Mutating an antibody Fv against a bacterial four helix bundle protein

The target is a bacterial four helix bundle protein: MRNAVLQLPDQRTTSEERKVLRAAIRQLDRVEIYLAAVAYMQLDDRAAQRSIRQLRADVDGLKRHLAALRAGTGS

The starting Fv, with VH and VL each numbered sequentially: VH: QVQLQESGPGLVKPSQTLSLSCTVSGGSITSIFYLWSWIRQYPGKGLEWIGYIALGGLTKYNPSLKSRITISQHTSENQFSLKLNSVTVADTAVYYCARIEILGDGEFALDIWGQGTMVTVSS VL: QSVLTQPPSASGSPGQSVTISCTGTSSNIGEDDYVSWYQHHPGKAPKLIISEVSKRPSGVPDRFSGSKSGNTASLTVSGLQAEDEAEYYCSSRDEGEIYVFGGGTKLTVL

Folding the sequences together gives this model.
């Protein structure tokens, strides 16, 4: 089940938790950039191409979710 | 060494599309370690980041301009471009292209800039 | 109006030190935010002189230093030289990972 991730929904997220979320978001940015570059290579492997497209979508979704959690804490 | 040079018209009429190109020399636009960015500077005022493009077409735009911006790669010409739709006098600025280096901890740095090109939006 | 606040001007005599401030909020110059500084001589391309609050790129003299305390970053230029006369801009990335800039400081070497 993929519907539950980080449970930091309120305004009490600590400074340390905000730092961890920011670091994770920045690493997901890098992964997303590299996946776009791999997709640019147009590898002759249809299974790999499908997997890369799915992973790019999942990384984007997770990044957006973590950004919302970090912003929603407002500390 | 790597150099960036902006080119495009210096004068654009209101409601038209501003189109600029940035030519990269001494290096390749296809590097995965760099992003390619546009920034503008209003007359007598500060800087505003427009957006970037990564190899493979991944873009990020300043939300204040997002609906009007297109940044594109032209890898065979070692160039990237900016289109800004529906310009007004408020879009008058010096436009810079710049390279973003992706640092080891995930921070970005605008490490190489072009000299800038003045664009005036006027009737 | 710029997102980050810098003094519009600063000055010092050759050999002295000058500090330029850059003030934001917790959303752009907070505890976990990095700051960069750019030097711009008229007619030339802007140049990165400080990244990650305090790191100097290769080729930047060690008389340029950076720091951050609270929501304020500082650029210090020690041992001022005539070529240091330029405009200086601070920058950070906000919560949306959008670059934001200061309004610039014109440094005059007297």
């Amino acid at each position: 089940m993929r519907n539950a991730v980080l449970q930091l929904p309120d305004q009490r997220t600590t400074s340390e938790e905000r730092k961890v979320l920011r670091a994770a978001i920045r690493q997901l940015d890098r992964v997303e950039i590299y996946l776009a570059a791999v997709a640019y290579m147009q590898l002759d492997d249809r299974a790999a191409q499908r997997s890369i497209r799915q992973l790019r979508a999942d990384v984007d979704g997770l990044k957006r979710h973590l950004a919302a959690l970090r912003a929603g804490t407002g500390s | 060494q790597v150099q960036l040079q902006e080119s495009g018209p210096g004068l654009v009429k209101p409601s038209q599309t501003l189109s600029l190109s940035c030519t990269v020399s001494g290096g390749s636009i296809t590097s995965i370690f760099y992003l390619w960015s546009w920034i503008r500077q209003y007359p007598g005022k500060g800087l505003e980041w427009i957006g970037y493009i990564a190899l493979g077409g991944l873009t990020k735009y300043n939300p204040s301009l997002k609906s009007r911006i297109t940044i594109s790669q032209h890898t065979s010409e070692n160039q990237f471009s900016l289109k800004l739709n529906s310009v007004t006098v408020a879009d008058t600025a010096v436009y810079y292209c710049a390279r973003i280096e992706i640092l080891g901890d995930g921070e970005f740095a605008l490490d190489i800039w072009g000299q800038g090109t003045m664009v005036t939006v006027s009737s | 109006q710029s997102v980050l606040t810098q003094p519009p001007s600063a000055s010092g005599s050759p050999g002295q030190s000058v500090t330029i401030s850059c003030t934001g909020t917790s959303s752009n110059i907070g505890e976990d935010d990095y700051v960069s500084w750019y030097q711009h001589h008229p007619g030339k391309a802007p140049k990165l002189i400080i990244s990650e609050v305090s790191k100097r790129p290769s080729g930047v003299p060690d008389r340029f230093s950076g720091s951050k305390s609270g929501n304020t970053a500082s650029l210090t230029v020690s041992g001022l030289q005539a070529e240091d006369e330029a405009e200086y801009y601070c920058s950070s990335r906000d919560e949306g990972e959008i670059y934001v800039f200061g309004g610039g400081t014109k440094l005059t070497v007297l």

All structures and binding effects here are inferred by computation, not observed.

1. The first candidate is VH I102→R + VL R93→S + D94→M + E97→G. VH I102 rests against target R30 and I33, VL R93 and D94 make backbone hydrogen bonds with target R22, and VL E97 forms salt bridges with target R22 and R26. The mutations are predicted to weaken binding, so the starting design remains the current lead. VH R102 hydrogen-bonds to target Y34, but the mutated VL positions lose their hold on the arginines, which probably costs more.

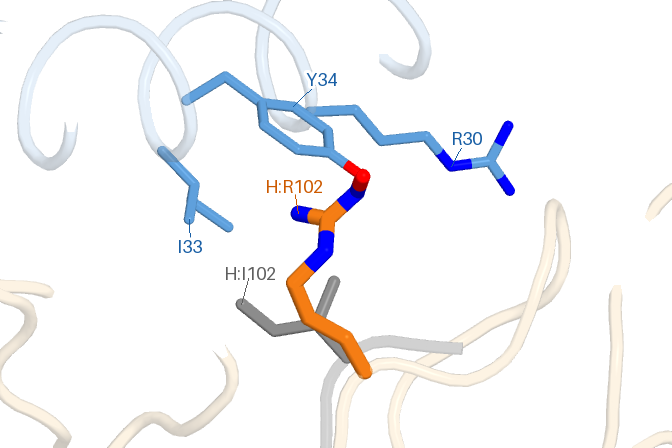
VH I102→R near target R30, I33 and Y34, with the old binder laid onto the new pose (old side chain gray, new one orange, target residues blue). The close-ups each come from a single predicted structure, whose polar contacts are dashed; only those that persist from model to model count as bonds in the text.

2. VL D32→T + E97→V replaces two acids: D32 lies against target K19 and pairs with target R70, while E97 pairs with target R22 and R26. This variant is predicted to be a weaker binder than the current lead and is dropped. No reliable pose emerges, though less negative charge opposite a basic surface is a plausible cause.

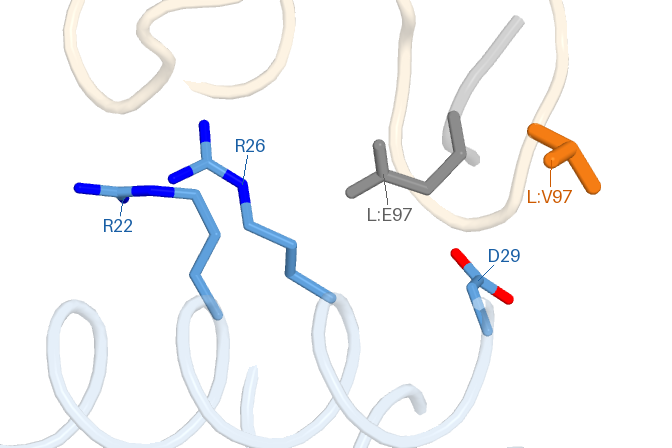
VL E97→V with target R22, R26 and D29.

3. In VH G56→Q + L58→T, the glycine only grazes target A36 and Y40, and the leucine packs against target E32 and I33. Computed binding is far looser, and the current lead stays. The pose is uncertain, but glutamine may crowd a close approach, and threonine offers less nonpolar surface than leucine.

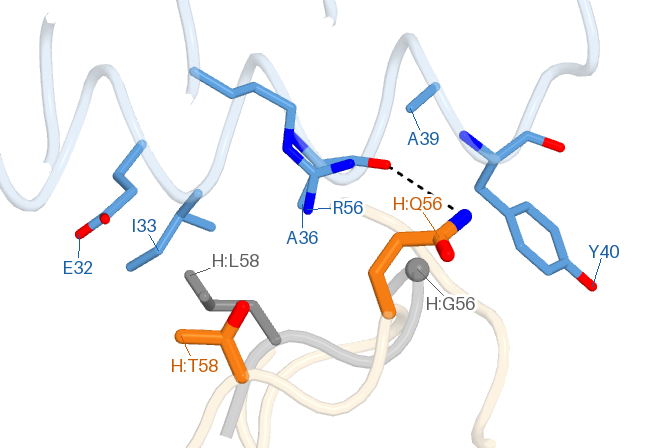
VH G56→Q + L58→T with target E32, I33, A36 and Y40.

4. VH E107→R + VL D32→K reverses the charges of residues paired with target R26 and R70, respectively. Given these mutations, the binder is expected to bind much worse, so neither is kept. No dependable pose is found; repulsion from the target's arginines and lysine would be a natural explanation.

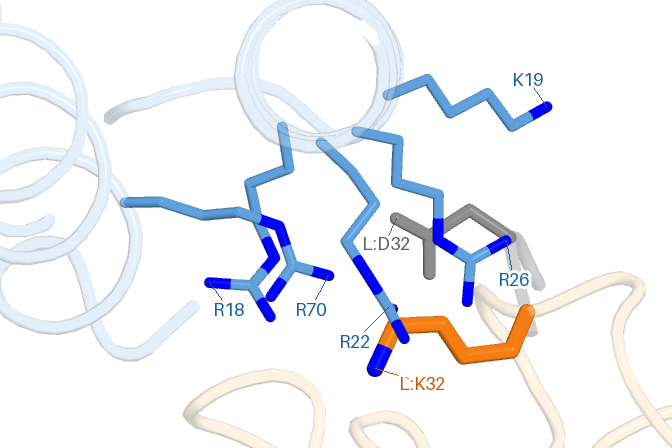
VL D32→K, laid onto the earlier design's pose, with target K19, R22, R26 and R70.

5. VH G56→R + L58→Y revisits the glycine beside target A36 and Y40 and the leucine on target E32 and I33. The pair is predicted to make the binder far less potent, and it is set aside. The model cannot place the Fv with confidence, so crowding by the larger side chains is only a guess.

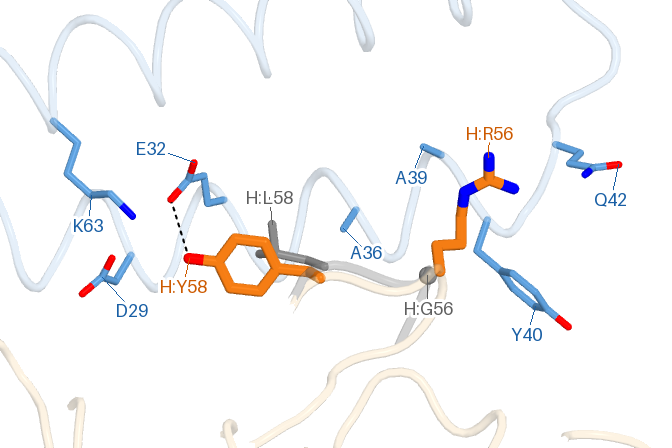
VH G56→R + L58→Y with target E32, A36 and Y40.

6. Next is VH L58→G + G104→S + E107→Q + F108→Y. L58 covers target E32 and I33, the G104 backbone bonds to target R30, E107 pairs with target R26, and F108 brushes target I33. As a variant of the current lead, this is a weaker predicted binder and goes no further. Its pose is unresolved, although giving up both leucine packing and a charge pair could account for the decline.

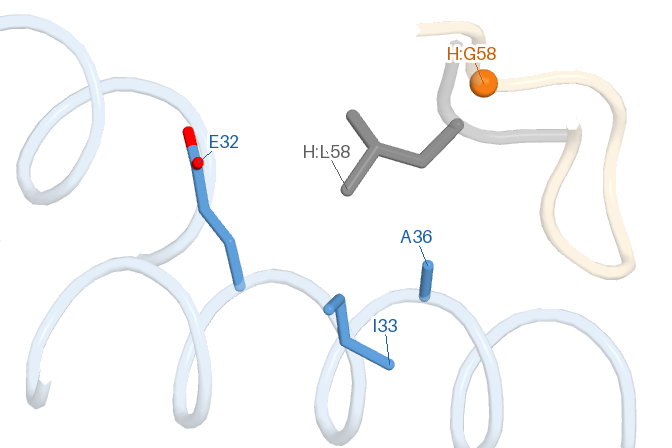
VH L58→G with target E32, I33 and A36.

7. VH I102→A + VL D33→F + E95→D + E97→V alters the packing on target R30 and I33, along with acids paired with target R22 (VL D33), R18 (VL E95), and R22 and R26 (VL E97). Modelled binding is on par with the current lead, which is retained. VH A102, VL F33 and VL V97 make only faint contact. However, VL D95 pairs with target R70, and VH L103 and F108 settle on target Y34 and I33, perhaps compensating. VL E97 is thus apparently dispensable in some settings.

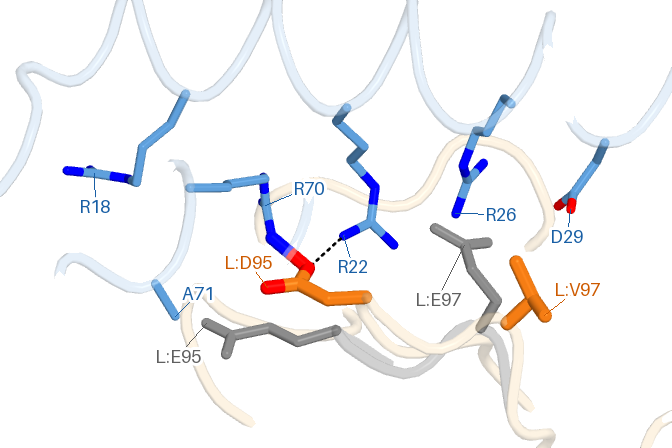
VL E95→D + E97→V with target R18, R22, R26, D29 and R70.

8. In VH I32→A + I102→V + G104→P + D105→N, I32 sits on target Y34 and A37, and I102 on target R30 and I33. The G104 backbone bonds to target R30, and D105 skims target Q27 and R30. With these mutations the binder is predicted to bind better, and it becomes the current lead. VH A32 touches only lightly, V102 keeps its packing, and P104 and N105 make backbone hydrogen bonds with target Q27. VH F33, L58 and F108 gain packing on target Y34, A36 and I33, respectively. Smaller side chains and a proline-stiffened loop may seat VH better, though no single mutation can be credited.

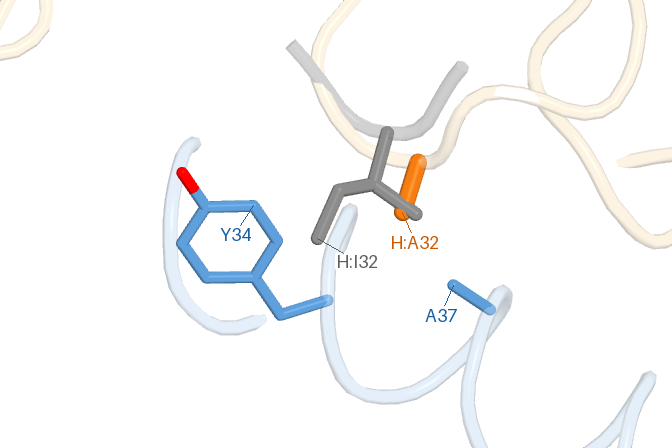
VH I32→A with target Y34 and A37.

9. VH F33→N + L103→Y changes a ring lying on target Y34 and a leucine whose backbone bonds to target R30. The pair leaves computed potency about the same, and it is not adopted. VH N33 hydrogen-bonds to target Y34, while Y103 scarcely reaches target R30 and VH P104 takes over the backbone bond. These look like even exchanges.

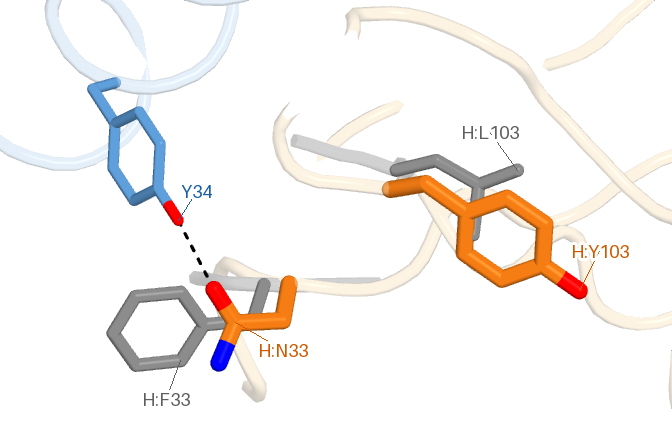
VH F33→N + L103→Y with target Y34.

10. The candidate VH G56→Y + P104→R + VL Y34→S + R93→K spans both chains. VH G56 grazes target A36 and Y40, and the VH P104 backbone bonds to target Q27. VL Y34 lies on target R26, and VL R93 bonds to target R22 and pairs with target D29. This is predicted to be a much weaker binder, leaving the current lead in place. VH Y56 packs on target Y40 and R56, but the pose shifts, VH R104 finds no stable partner, VL S34 hardly reaches target R26, and VL K93 keeps only the backbone bond. The added bulk may displace the Fv, whose VH 103–105 segment loses its backbone bonds.

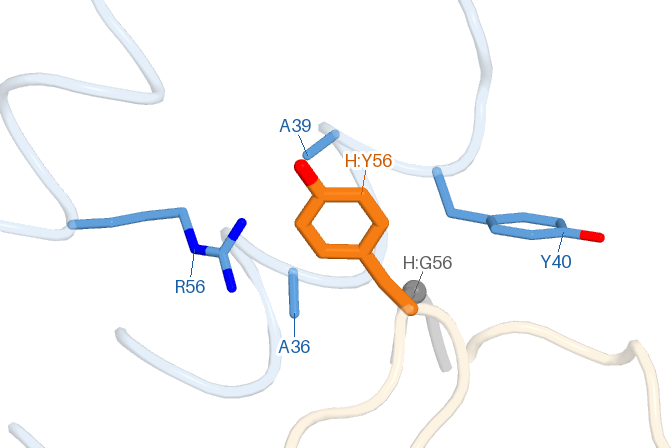
VH G56→Y with target A36, A39, Y40 and R56.

11. VH F33→G + E101→A removes the ring on target Y34 and an acid with no lasting target contact. Predicted binding is level with the current lead, which stands. VH G33 just brushes target Y34, A101 remains uninvolved, and the VL charge pairs rearrange. The ring at VH 33 seems to be unnecessary.

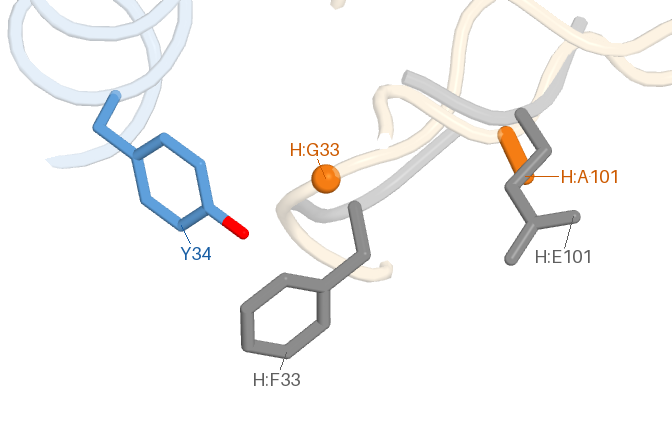
VH F33→G + E101→A with target Y34.

12. VH F33→Y + L55→Y + L58→F + P104→I acts on contacts with target Y34 (F33), A37 and Y40 (L55), E32, I33 and A36 (L58), and Q27 (P104). So mutated, the binder is expected to bind worse, and the set is discarded. VH I104 makes backbone bonds with target Q27 and R30, but Y33 hardly touches the target, Y55 packs only on target Y40, and F58 only on target A36. These rings together appear to fit the helix less well.

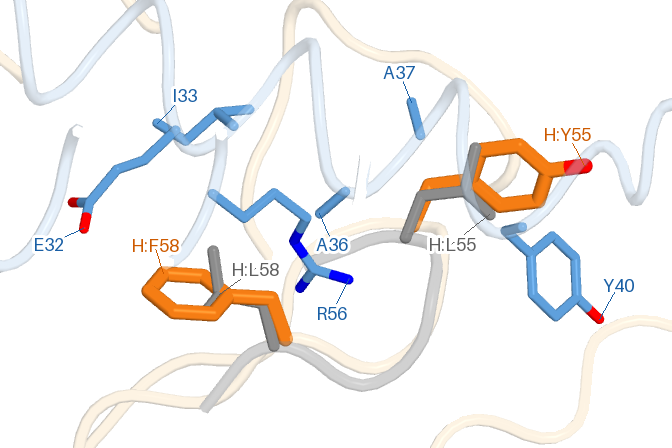
VH L55→Y + L58→F with target E32, I33, A36, A37 and Y40.

13. In VH F33→N + L55→F, the original residues rest on target Y34 and on target A37 and Y40, respectively. The pair is predicted to render the binder more potent, and it takes over as the current lead. VH N33 hydrogen-bonds to target Y34, and F55 keeps both of the leucine's partners, perhaps covering them more fully. VL D32 and E97 also gain salt bridges with target R22 and R26, respectively. Since candidate 9 also carries N33 and shows no net gain, F55 may matter more, but it is never tested alone.

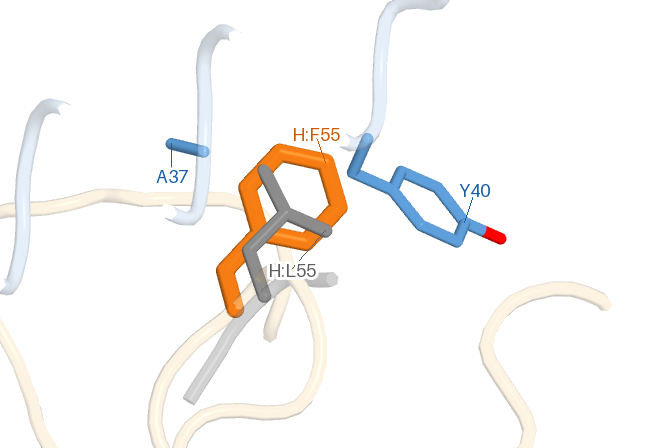
VH L55→F with target A37 and Y40.

14. VH G56→E + VL E31→P replaces the glycine next to target A36, A37 and Y40, and a glutamate that hydrogen-bonds to target S15 and pairs with target K19. The variant is expected to be a far weaker binder than the current lead and is rejected. VH E56 has no steady partner, and VL P31 only skims target S15 and K19. Proline cannot supply the glutamate's polar contacts, and a side chain at VH 56 may again be unwelcome.

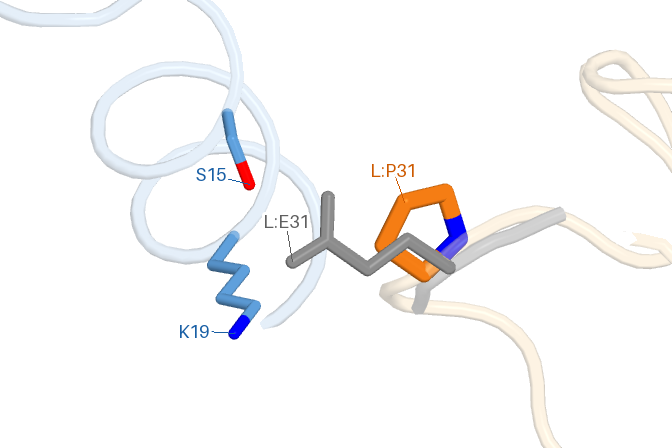
VL E31→P with target S15 and K19.

15. Next comes VH N33→K + L103→F + P104→G + VL R93→F. VH N33 bonds to target Y34, L103 grazes target R30, and the P104 backbone bonds to target Q27 and R30. VL R93 bonds to target R22 and pairs with target D29, close to the like charge of target R26. Modelled binding is much looser, so the current lead is unchanged. VH F103 and G104 preserve the earlier contacts, but VH K33 disengages and VL F93 merely brushes target R26. Those lost polar contacts, and perhaps a more flexible VH loop, may be responsible.

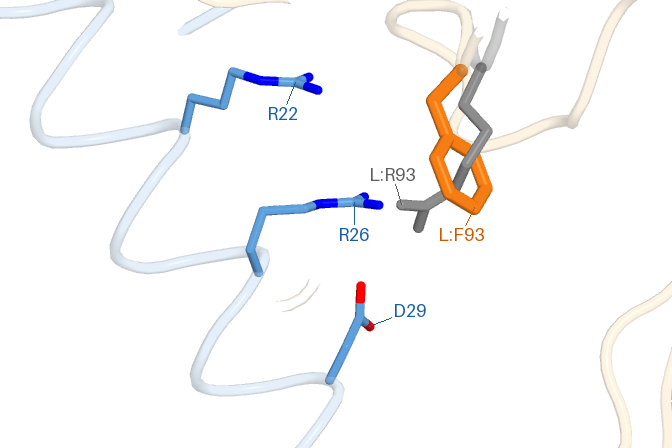
VL R93→F with target R22, R26 and D29.

16. VL G30→E + Y34→F changes a glycine with no persistent contact and a tyrosine that lightly touches target R26. Given this pair, the binder is predicted to bind better, making it the current lead. VL F34 packs on target R26, and VL E30 just reaches target K19. VH L58, L103 and F108 gain contacts, although VH E107, VL E31 and VL D32 give up salt bridges with target R26, K19 and R70, respectively. Closer ring packing and an added acid near a basic patch may both help.

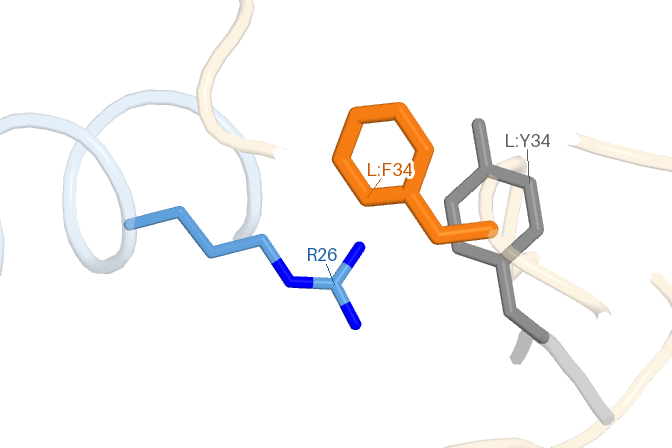
VL Y34→F with target R26.

17. In VH L58→V + VL E30→T + D33→L + R93→E, VH L58 covers target E32, I33 and A36, while VL E30 and D33 skim target K19 and R26. VL R93 makes a backbone bond with target R22 and sits near target R26. The set sharply reduces computed potency, and the current lead is kept. VL E93 retains the backbone bond and pairs with target R26, but VL T30 and L33 lose contact, VH V58 barely reaches the helix, and VH F108 loses its packing. The new salt bridge apparently cannot repay these losses.

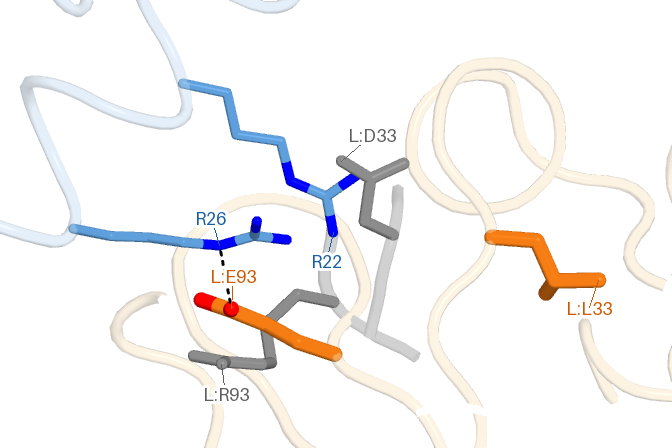
VL D33→L + R93→E with target R22 and R26.

The best design is candidate 16, which is predicted to bind far better than the start and has a confidently modelled interface. It carries VH I32→A + F33→N + L55→F + I102→V + G104→P + D105→N and VL G30→E + Y34→F.

Its sequence is: VH: QVQLQESGPGLVKPSQTLSLSCTVSGGSITSANYLWSWIRQYPGKGLEWIGYIAFGGLTKYNPSLKSRITISQHTSENQFSLKLNSVTVADTAVYYCARIEVLPNGEFALDIWGQGTMVTVSS VL: QSVLTQPPSASGSPGQSVTISCTGTSSNIEEDDFVSWYQHHPGKAPKLIISEVSKRPSGVPDRFSGSKSGNTASLTVSGLQAEDEAEYYCSSRDEGEIYVFGGGTKLTVL

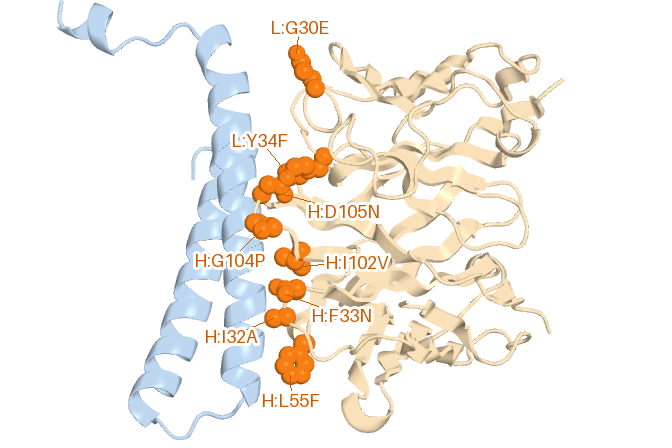
The whole final complex, with the target pale blue, the binder pale orange, and side chains that differ from the start as orange spheres.

Against the target's basic patch, the predictions favor an acidic VL. E31, D32, E95 and E97 share target R18, R22, R26 and R70, with pairings that shift between designs. Backbone bonds anchor target R22, and VL F34 supplies a ring against target R26. VL R93 appears worth keeping despite its charge, since every candidate replacing it fares worse.

Along target I33 to Y40, the predictions favor closely fitting, mostly nonpolar VH side chains: L35, L58 and F108 around target I33, F55 on target A37 and Y40, and a small A32 with a hydrogen-bonding N33 at target Y34. Beside these, VH V102 packs on target R30, and the backbone of VH L103 and P104 engages target Q27 and R30.

The predictions discourage giving VH G56 a side chain, replacing VH L58 or P104, putting proline at VL 31, and turning interface acids into bases. Because every candidate combines mutations, these preferences are inferences from patterns, with no single substitution proven.